User: The target is a minor tail protein, possibly a single domain of it: MGASLYPPPVAAPTVVTSGLTPGAGVTVNNFQGRKINGVCSFAFDLAVTTKFNAGATAPYNLADTVIATLPSGYWPARTVTALYSTGFADGECDVTTNGEVTIRTTNTYSIEVGETIRCSGAFVL

The starting antibody Fv is: VH: QVQLVQSGAEVKKPGASVKVSCKASGYTFTNFIIHWVRQAPGQGLEWVGWIFPKNGITFYAQKFRGRVTMTRDTSISTAYMELSRLRSDDTAVYYCARARSPRERRAFEYWGRGTLVTVSS VL: QAVLTQPPSVSGAPGQRVTISCTGSSSNIGRGVDVHWYQQLPGTAPKLLIYGDDYRPSGVPDRFSGSKSGTSASLAITGLQAEDEADYYCQSYDIPLQEAVFGGGTQLTVL

A model of the two together, with the target as the first chain:
């Protein structure tokens, strides 16, 4: 039993790279979820296998589509906003309390087959 | 209405370079990729590459990497394609083209009339 | 050599139906990538005829139709007319190459 440390050692983050469930029309290229001190972050890349059409008229929104579900333990206490980009299309996602990541918006561009959706976010658990 | 107006025909010798222009009108130039497609006499269509005028990022077909350069001048809504070290088999009509819409980014609805580049000794 | 394979020529009599095939691979059409078709009249730029496999731009007659299955696509022309005599190109996108890819073209002759 040693003397107490000042300051206490910093806990290593919990890191996962598996357990992301892809939605319809995508496959997972890579995923990382991290947790440290009650903060969770995630980042993933999805390969697009089915086109996501922008609306034909203003405001050109995508249909709300679940693109991934985060593994258990990586879910926010309330719905939060994350961002995605393909390099052409970009917009907002919701991350629900059940870990569902839903694309909500686009900058007018469709998301094409063969493109990559890069999405990331962080939240307090 | 969308228009793409290309520069006039060019005659070049082997080893030279050519720079073809494509002036866009009727839309916001920076919002759409400009593609370049060529067609040798009596031959099919061949994709050369694209430029995104917003940021100047380019992507070239593997066949043309190292010889083609695509640029743009956003102040005059004009895209350029330069092909260097010309060979006789570079003789072709060079087209610029734009996608139908942001929704249909890979379908080329708007075409210039083409620029004939003839490479002969 | 074209990434997408088309027959070099097809022919038909006025009023008949013809089809033009476009065969790709699992690198492009077989991944579900859209196929587009162009008509090229002599001495002119290509004209978008079909986009997104089977949609017609405004002004294209409904006797032109497209379809896609597996690694192949097809353009059908019904009620063939003399003015349909042209070259036809399919176009898609090759995912590993990251390139737009064209078929070699098909010369349609109306007898």
């Amino acid at each position: 039993m040693g003397a107490s440390l000042y300051p206490p050692p910093v806990a290593a983050p919990t890191v996962v790279t598996s357990g992301l469930t892809p939605g319809a029309g995508v496959t997972v290229n890579n995923f990382q979820g991290r947790k440290i001190n009650g903060v969770c972050s995630f980042a993933f890349d999805l390969a697009v296998t089915t086109k996501f059409n922008a609306g034909a008229t203003a405001p050109y929104n995508l249909a709300d589509t679940v693109i991934a579900t985060l593994p258990s333990g990586y879910w926010p206490a309330r719905t939060v906003t994350a961002l995605y980009s393909t390099g052409f299309a970009d917009g907002e996602c919701d991350v629900t309390t059940n870990g569902e990541v839903t694309i909500r918006t686009t900058n007018t561009y469709s998301i094409e087959v063969g493109e990559t959706i890069r999405c990331s976010g962080a939240f307090v658990l | 209405q969308v228009q793409l107006v290309q520069s006039g025909a060019e005659v070049k010798k082997p080893g030279a370079s050519v720079k073809v222009s494509c002036k866009a009108s009727g839309y916001t130039f920076t919002n759409f990729i400009i593609h370049w497609v060529r067609q040798a006499p009596g031959q099919g269509l061949e994709w050369v590459g694209w430029i995104f005028p917003k940021n100047g990022i380019t992507f070239y077909a593997q066949k043309f990497r190292g010889r083609v350069t695509m640029t743009r001048d956003t102040s005059i809504s004009t895209a350029y394609m330069e092909l260097s070290r010309l060979r006789s088999d570079d003789t072709a009509v060079y087209y610029c083209a734009r996608a139908r819409s942001p929704r249909e980014r890979r379908a080329f609805e708007y075409w210039g009339r083409g620029t004939l580049v003839t490479v002969s000794s | 050599q074209a990434v997408l394979t088309q027959p070099p020529s097809v022919s038909g009599a006025p009023g008949q139906r013809v089809t033009i095939s476009c065969t790709g691979s699992s690198s492009n059409i077989g991944r579900g990538v859209d196929v587009h078709w162009y008509q090229q009249l002599p001495g002119t730029a290509p004209k978008l005829l079909i986009y997104g496999d089977d949609y017609r731009p405004s002004g294209v007659p409904d006797r032109f139709s497209g379809s896609k299955s597996g690694t192949s696509a097809s353009l059908a022309i019904t009620g063939l007319q003399a003015e349909d005599e042209a070259d036809y190109y399919c176009q898609s996108y090759d995912i590993p190459l990251q390139e737009a890819v064209f078929g070699g073209g098909t010369q349609l002759t109306v007898l």

Where do they meet?

Reply: Mostly on target loops, around Lys51, Phe88 and the stretch from Thr108 to Glu115. Heavy CDR3 supplies most contacts through residues 102 to 106, numbered sequentially along each chain. All structures and outcomes here are computed predictions, not measurements.

User: I can only afford mutants predicted to bind better. Does heavy Arg105 to Tyr qualify?

Reply: It doesn't; predicted binding falls sharply. This CDR3 arginine lies against target Phe88 and Tyr109 and forms a salt bridge with Glu115. Losing the charge may matter here, but the mutant has no reliable pose to examine.

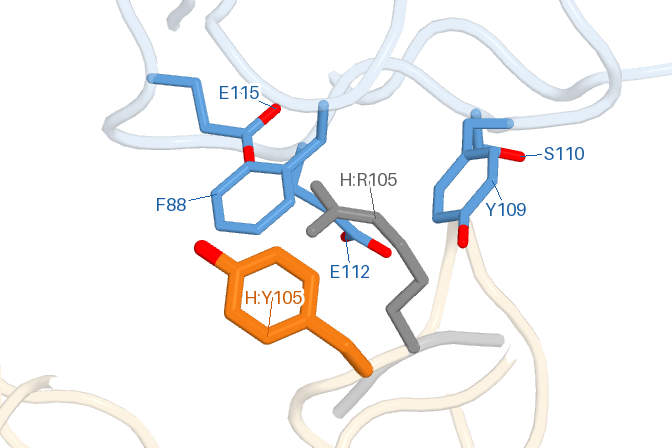
Heavy Arg105 to Tyr is overlaid on the earlier pose, old side chain gray and new orange, with target residues including Phe88, Tyr109 and Glu115 in blue. Each close-up shows one of several predicted models, with close polar atoms joined by dashes; the text follows the consensus of the predictions, so the two can differ.

User: What are heavy Glu104 to Asp and light Val33 to Asp likely to do together?

Reply: Greatly diminish predicted binding. Heavy Glu104 pairs with target Lys51, while light Val33, in CDR1, touches target Val113. A shorter acid might miss the lysine, and a charge suits a nonpolar contact poorly, but the mutant's placement is uncertain and the effects are inseparable.

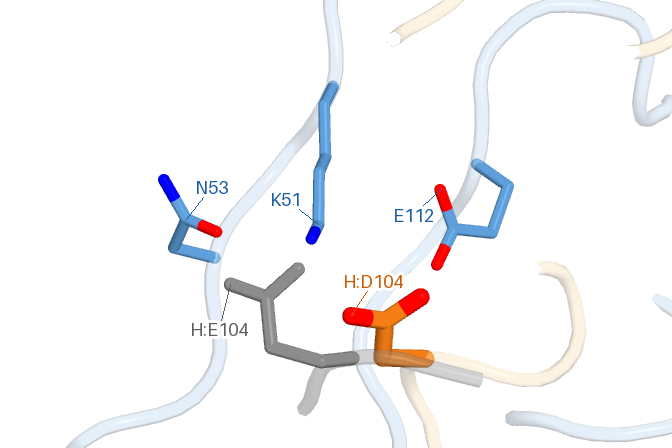
Heavy Glu104 to Asp is overlaid on the earlier pose beside target Lys51, Asn53 and Glu112.

User: Would heavy Pro102 to Phe make the binder better?

Reply: Probably not; it is predicted to be worse. The proline rests against target Thr108 and Tyr109. Phenylalanine may crowd that spot or loosen CDR3, though its own contacts are unresolved.

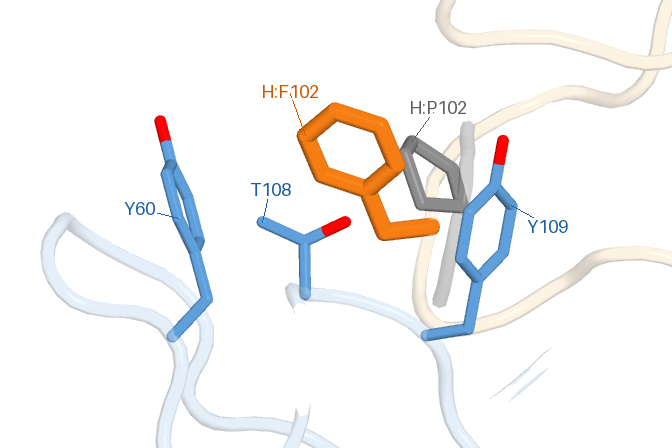
Heavy Pro102 to Phe is shown with target Tyr60, Thr108 and Tyr109.

User: Is heavy Asn31 to Leu with heavy Arg106 to Leu likely to gain or lose affinity?

Reply: It is predicted to lose a great deal. Heavy Asn31, in CDR1, hydrogen-bonds through its backbone to target Tyr109. Heavy Arg106 touches target Glu112 and bonds to the Val113 backbone, which leucine's side chain cannot do. That may contribute, but no dependable pose emerges and neither substitution is isolated.

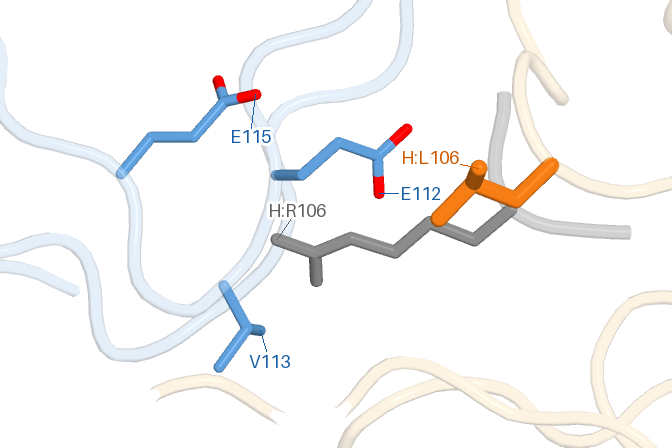
Heavy Arg106 to Leu is shown with target Glu112, Val113 and Glu115.

User: Does heavy Phe32 to Ala with heavy Arg105 to Tyr make a better binder?

Reply: No, a far worse one by prediction, with no settled pose. Heavy Phe32, in CDR1, only grazes target Tyr109. The tyrosine substitution removes the salt bridge to target Glu115 and already fares badly alone, so alanine's share is unknown.

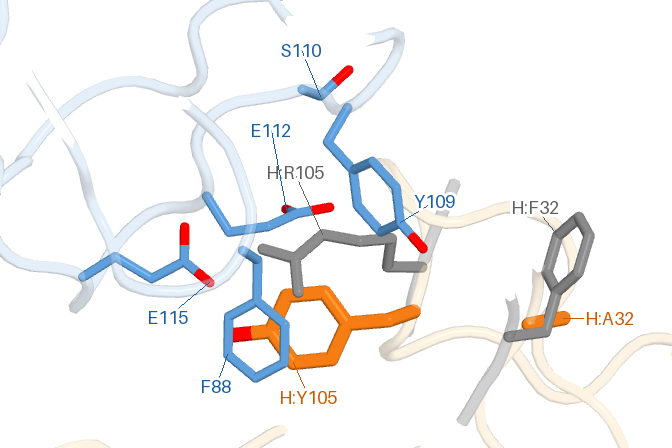
Heavy Arg105 to Tyr and Phe32 to Ala are overlaid on the earlier pose near target Phe88, Tyr109 and Glu115.

User: Would heavy Arg103 to Lys help or hurt?

Reply: It is expected to hurt. This arginine's backbone bonds to target Lys51 and Ser110, and the residue leans on target Asn53. Lysine's contacts are uncertain, but it keeps the charge, suggesting that arginine's reach or flat guanidinium group matters.

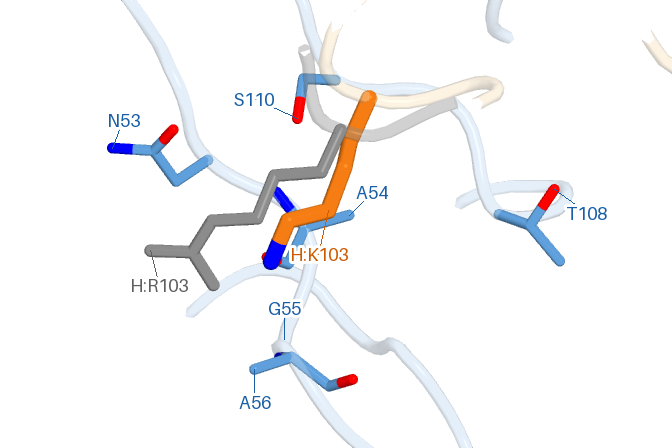
Heavy Arg103 to Lys is shown with target Asn53, Ala54 and Ser110.

User: Does heavy Ile33 to Trp with heavy Arg105 to Pro merit my budget?

Reply: It doesn't; predicted binding drops steeply. Both original residues touch target Phe88, the isoleucine from CDR1. Tryptophan may be too bulky, while proline removes the salt bridge and restricts the backbone. Without a trustworthy pose, either remains a possible cause.

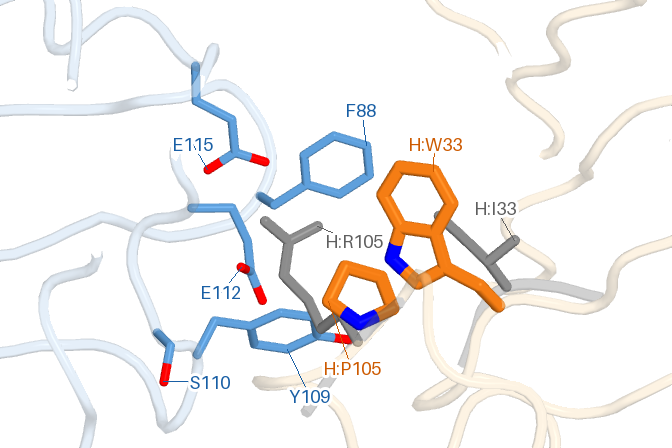
Heavy Arg105 to Pro and Ile33 to Trp are overlaid on the earlier pose near target Phe88, Tyr109 and Glu115.

User: What is heavy Glu104 to Tyr with light Ile95 to Thr likely to do?

Reply: Severely weaken predicted binding. Tyrosine cannot keep the salt bridge to target Lys51, and threonine offers less nonpolar surface where light CDR3 meets target Gly114. Either could contribute; the new contacts cannot be assigned.

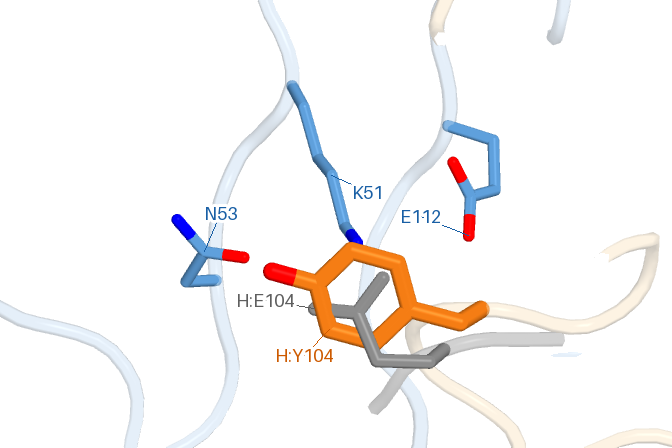
Heavy Glu104 to Tyr is overlaid on the earlier pose beside target Lys51, Asn53 and Glu112.

User: Would heavy Arg103 to Gly improve the binder?

Reply: Probably not; the prediction is worse and the pose unclear. Glycine can still make backbone bonds, but has no side chain to lay against target Asn53 and may make the loop too flexible.

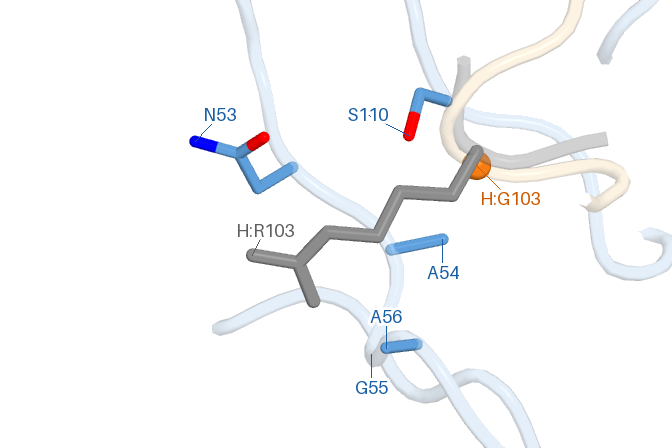
Heavy Arg103 to Gly is shown with target Asn53, Ala54 and Ser110.

User: Should heavy Asn31 to Gly gain or lose affinity?

Reply: Likely neither; predicted affinity holds. The bond to target Tyr109 survives, presumably because it uses the binder's backbone. Heavy Pro102 adds a backbone bond with target Ser110, without evident benefit. The starting design remains the running best.

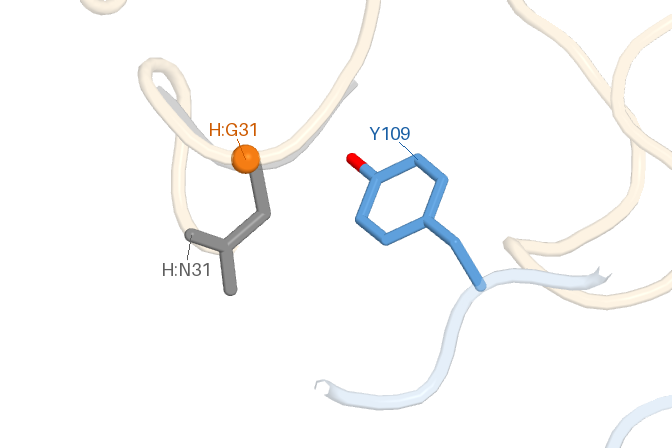
Heavy Asn31 to Gly is shown with target Tyr109.

User: Does heavy Ile57 to Arg with light Arg31 to Ala make a better binder?

Reply: Yes, it is predicted to. In heavy CDR2, isoleucine makes no lasting contact, whereas arginine hydrogen-bonds to the backbone of target Gly87. Light position 31, in CDR1, only brushes target Thr49 and Val113 before and after. Heavy Arg106 also gains a salt bridge with target Glu112, and heavy Pro102 a backbone bond with target Ser110. The new arginine's reach is a plausible cause, but neither substitution is isolated. Both enter the running best.

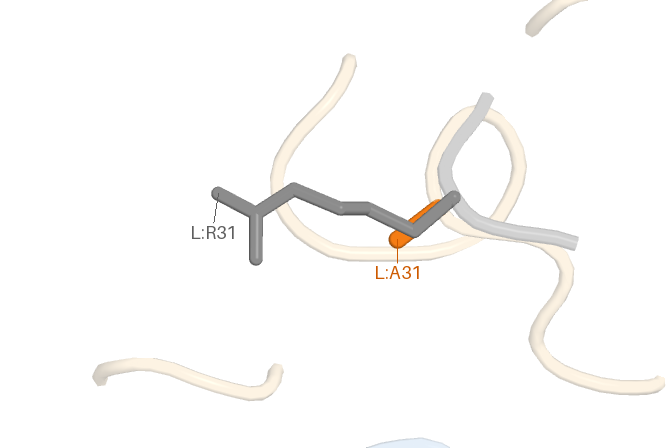
Light Arg31 to Ala is shown with no target residue near enough to draw.

User: On that background, would heavy Arg105 to Tyr help or hurt?

Reply: It is predicted to help, and joins the running best. Tyrosine keeps the contacts with target Phe88 and Tyr109, adds Glu112, and replaces the Glu115 salt bridge with a hydrogen bond. Heavy Arg106 switches its salt bridge from target Glu112 to Glu115, and heavy Phe52 meets target Tyr109, although heavy Glu104 now sits near the like-charged target Glu112.

The same substitution fares badly in the starting design. Perhaps the two intervening substitutions steady the interface enough to accommodate the ring.

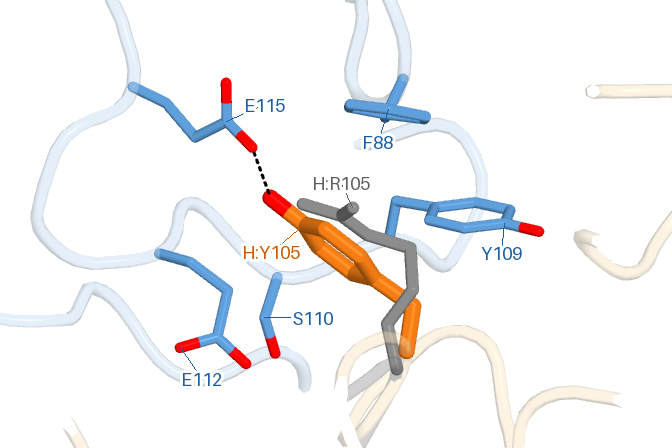
Heavy Arg105 to Tyr is shown with target Phe88, Tyr109, Glu112 and Glu115.

User: Does heavy Arg103 to Asn with heavy Tyr105 to Arg qualify for my budget?

Reply: It doesn't; predicted binding is much lower. Asparagine keeps the contacts with target Lys51, Asn53 and Ala54 but loses the backbone bond to Ser110. Heavy Arg105 regains its salt bridge with target Glu115 while heavy Arg106 loses its own, and heavy Phe52 loses contact with target Phe88. New bonds to target Tyr109 and Ser110 apparently do not compensate. Both substitutions may contribute.

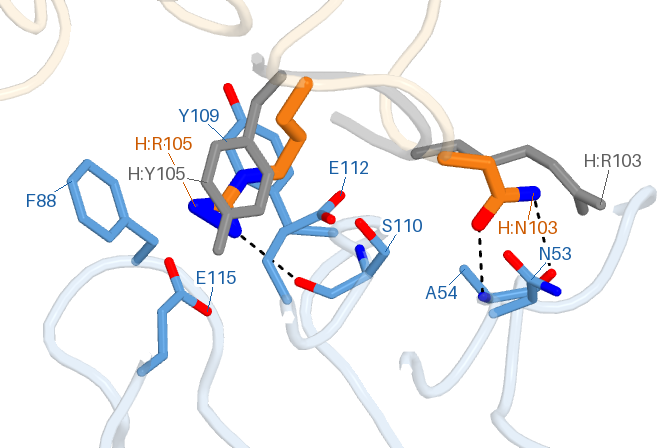
Heavy Arg103 to Asn and Tyr105 to Arg are shown with target Asn53, Phe88, Ser110 and Glu115.

User: What is heavy Arg106 to Thr likely to do?

Reply: Cut predicted binding drastically. The arginine lies along target Glu112, bonds to the Val113 backbone and pairs with Glu115. Short, neutral threonine probably cannot serve this acidic patch, though the mutant cannot be placed reliably.

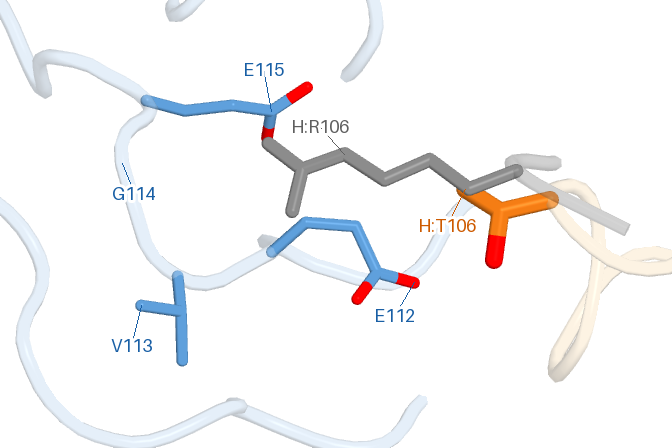
Heavy Arg106 to Thr is shown with target Glu112, Val113, Gly114 and Glu115.

User: Would heavy Asn31 to Met make the binder better?

Reply: Probably not; the prediction is about the same. Methionine keeps the backbone bond to target Tyr109, again suggesting that the side chain matters little. The running best retains asparagine.

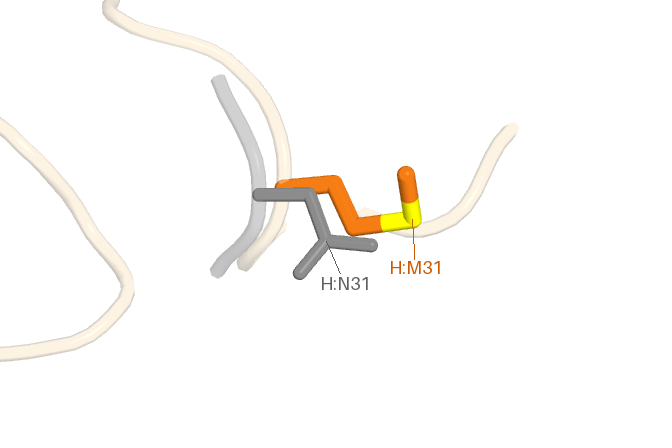
Heavy Asn31 to Met is shown with no target residue near enough to draw.

User: Which design is best overall?

Reply: The one combining heavy Ile57 to Arg, heavy Arg105 to Tyr and light Arg31 to Ala. It is predicted to be far better than the start, with a confidently modelled interface.

Its sequence is: VH: QVQLVQSGAEVKKPGASVKVSCKASGYTFTNFIIHWVRQAPGQGLEWVGWIFPKNGRTFYAQKFRGRVTMTRDTSISTAYMELSRLRSDDTAVYYCARARSPREYRAFEYWGRGTLVTVSS VL: QAVLTQPPSVSGAPGQRVTISCTGSSSNIGAGVDVHWYQQLPGTAPKLLIYGDDYRPSGVPDRFSGSKSGTSASLAITGLQAEDEADYYCQSYDIPLQEAVFGGGTQLTVL

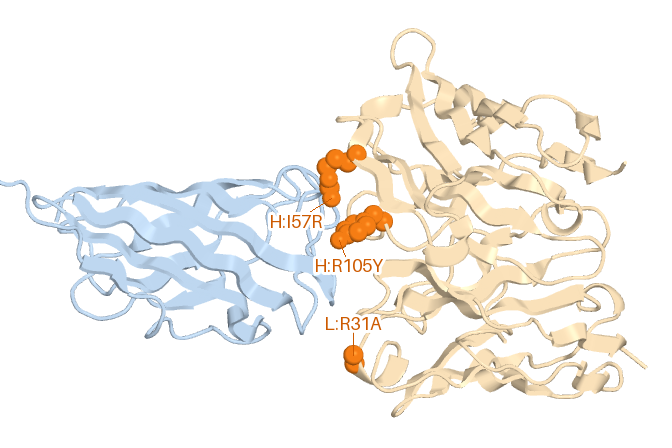
The whole final complex shows the target in pale blue, the binder in pale orange and the side chains that differ from the start as orange spheres.

User: What does this target want from a binder?

Reply: The predictions favor a heavy CDR3 with proline at 102 against target Thr108 and Tyr109, arginine at 103 beside target Asn53, and arginine at 106 for target Glu112 and Glu115. They favor tyrosine at heavy 105 with heavy Arg57 and light Ala31 present, but arginine in the starting background.

In the favored design, heavy Ile33, Trp50 and Phe52 give target Phe88 nonpolar partners, heavy Glu104 and light Asp34 pair with target Lys51, and light Val33 and Ile95 cover target Val113 and Gly114, though none is varied alone. Heavy 31 uses its backbone and tolerates glycine or methionine.

The predictions argue against phenylalanine at heavy 102, lysine or glycine at heavy 103, and shorter neutral residues at heavy 106. Replacing heavy Glu104 also looks risky, although that evidence comes only from paired substitutions.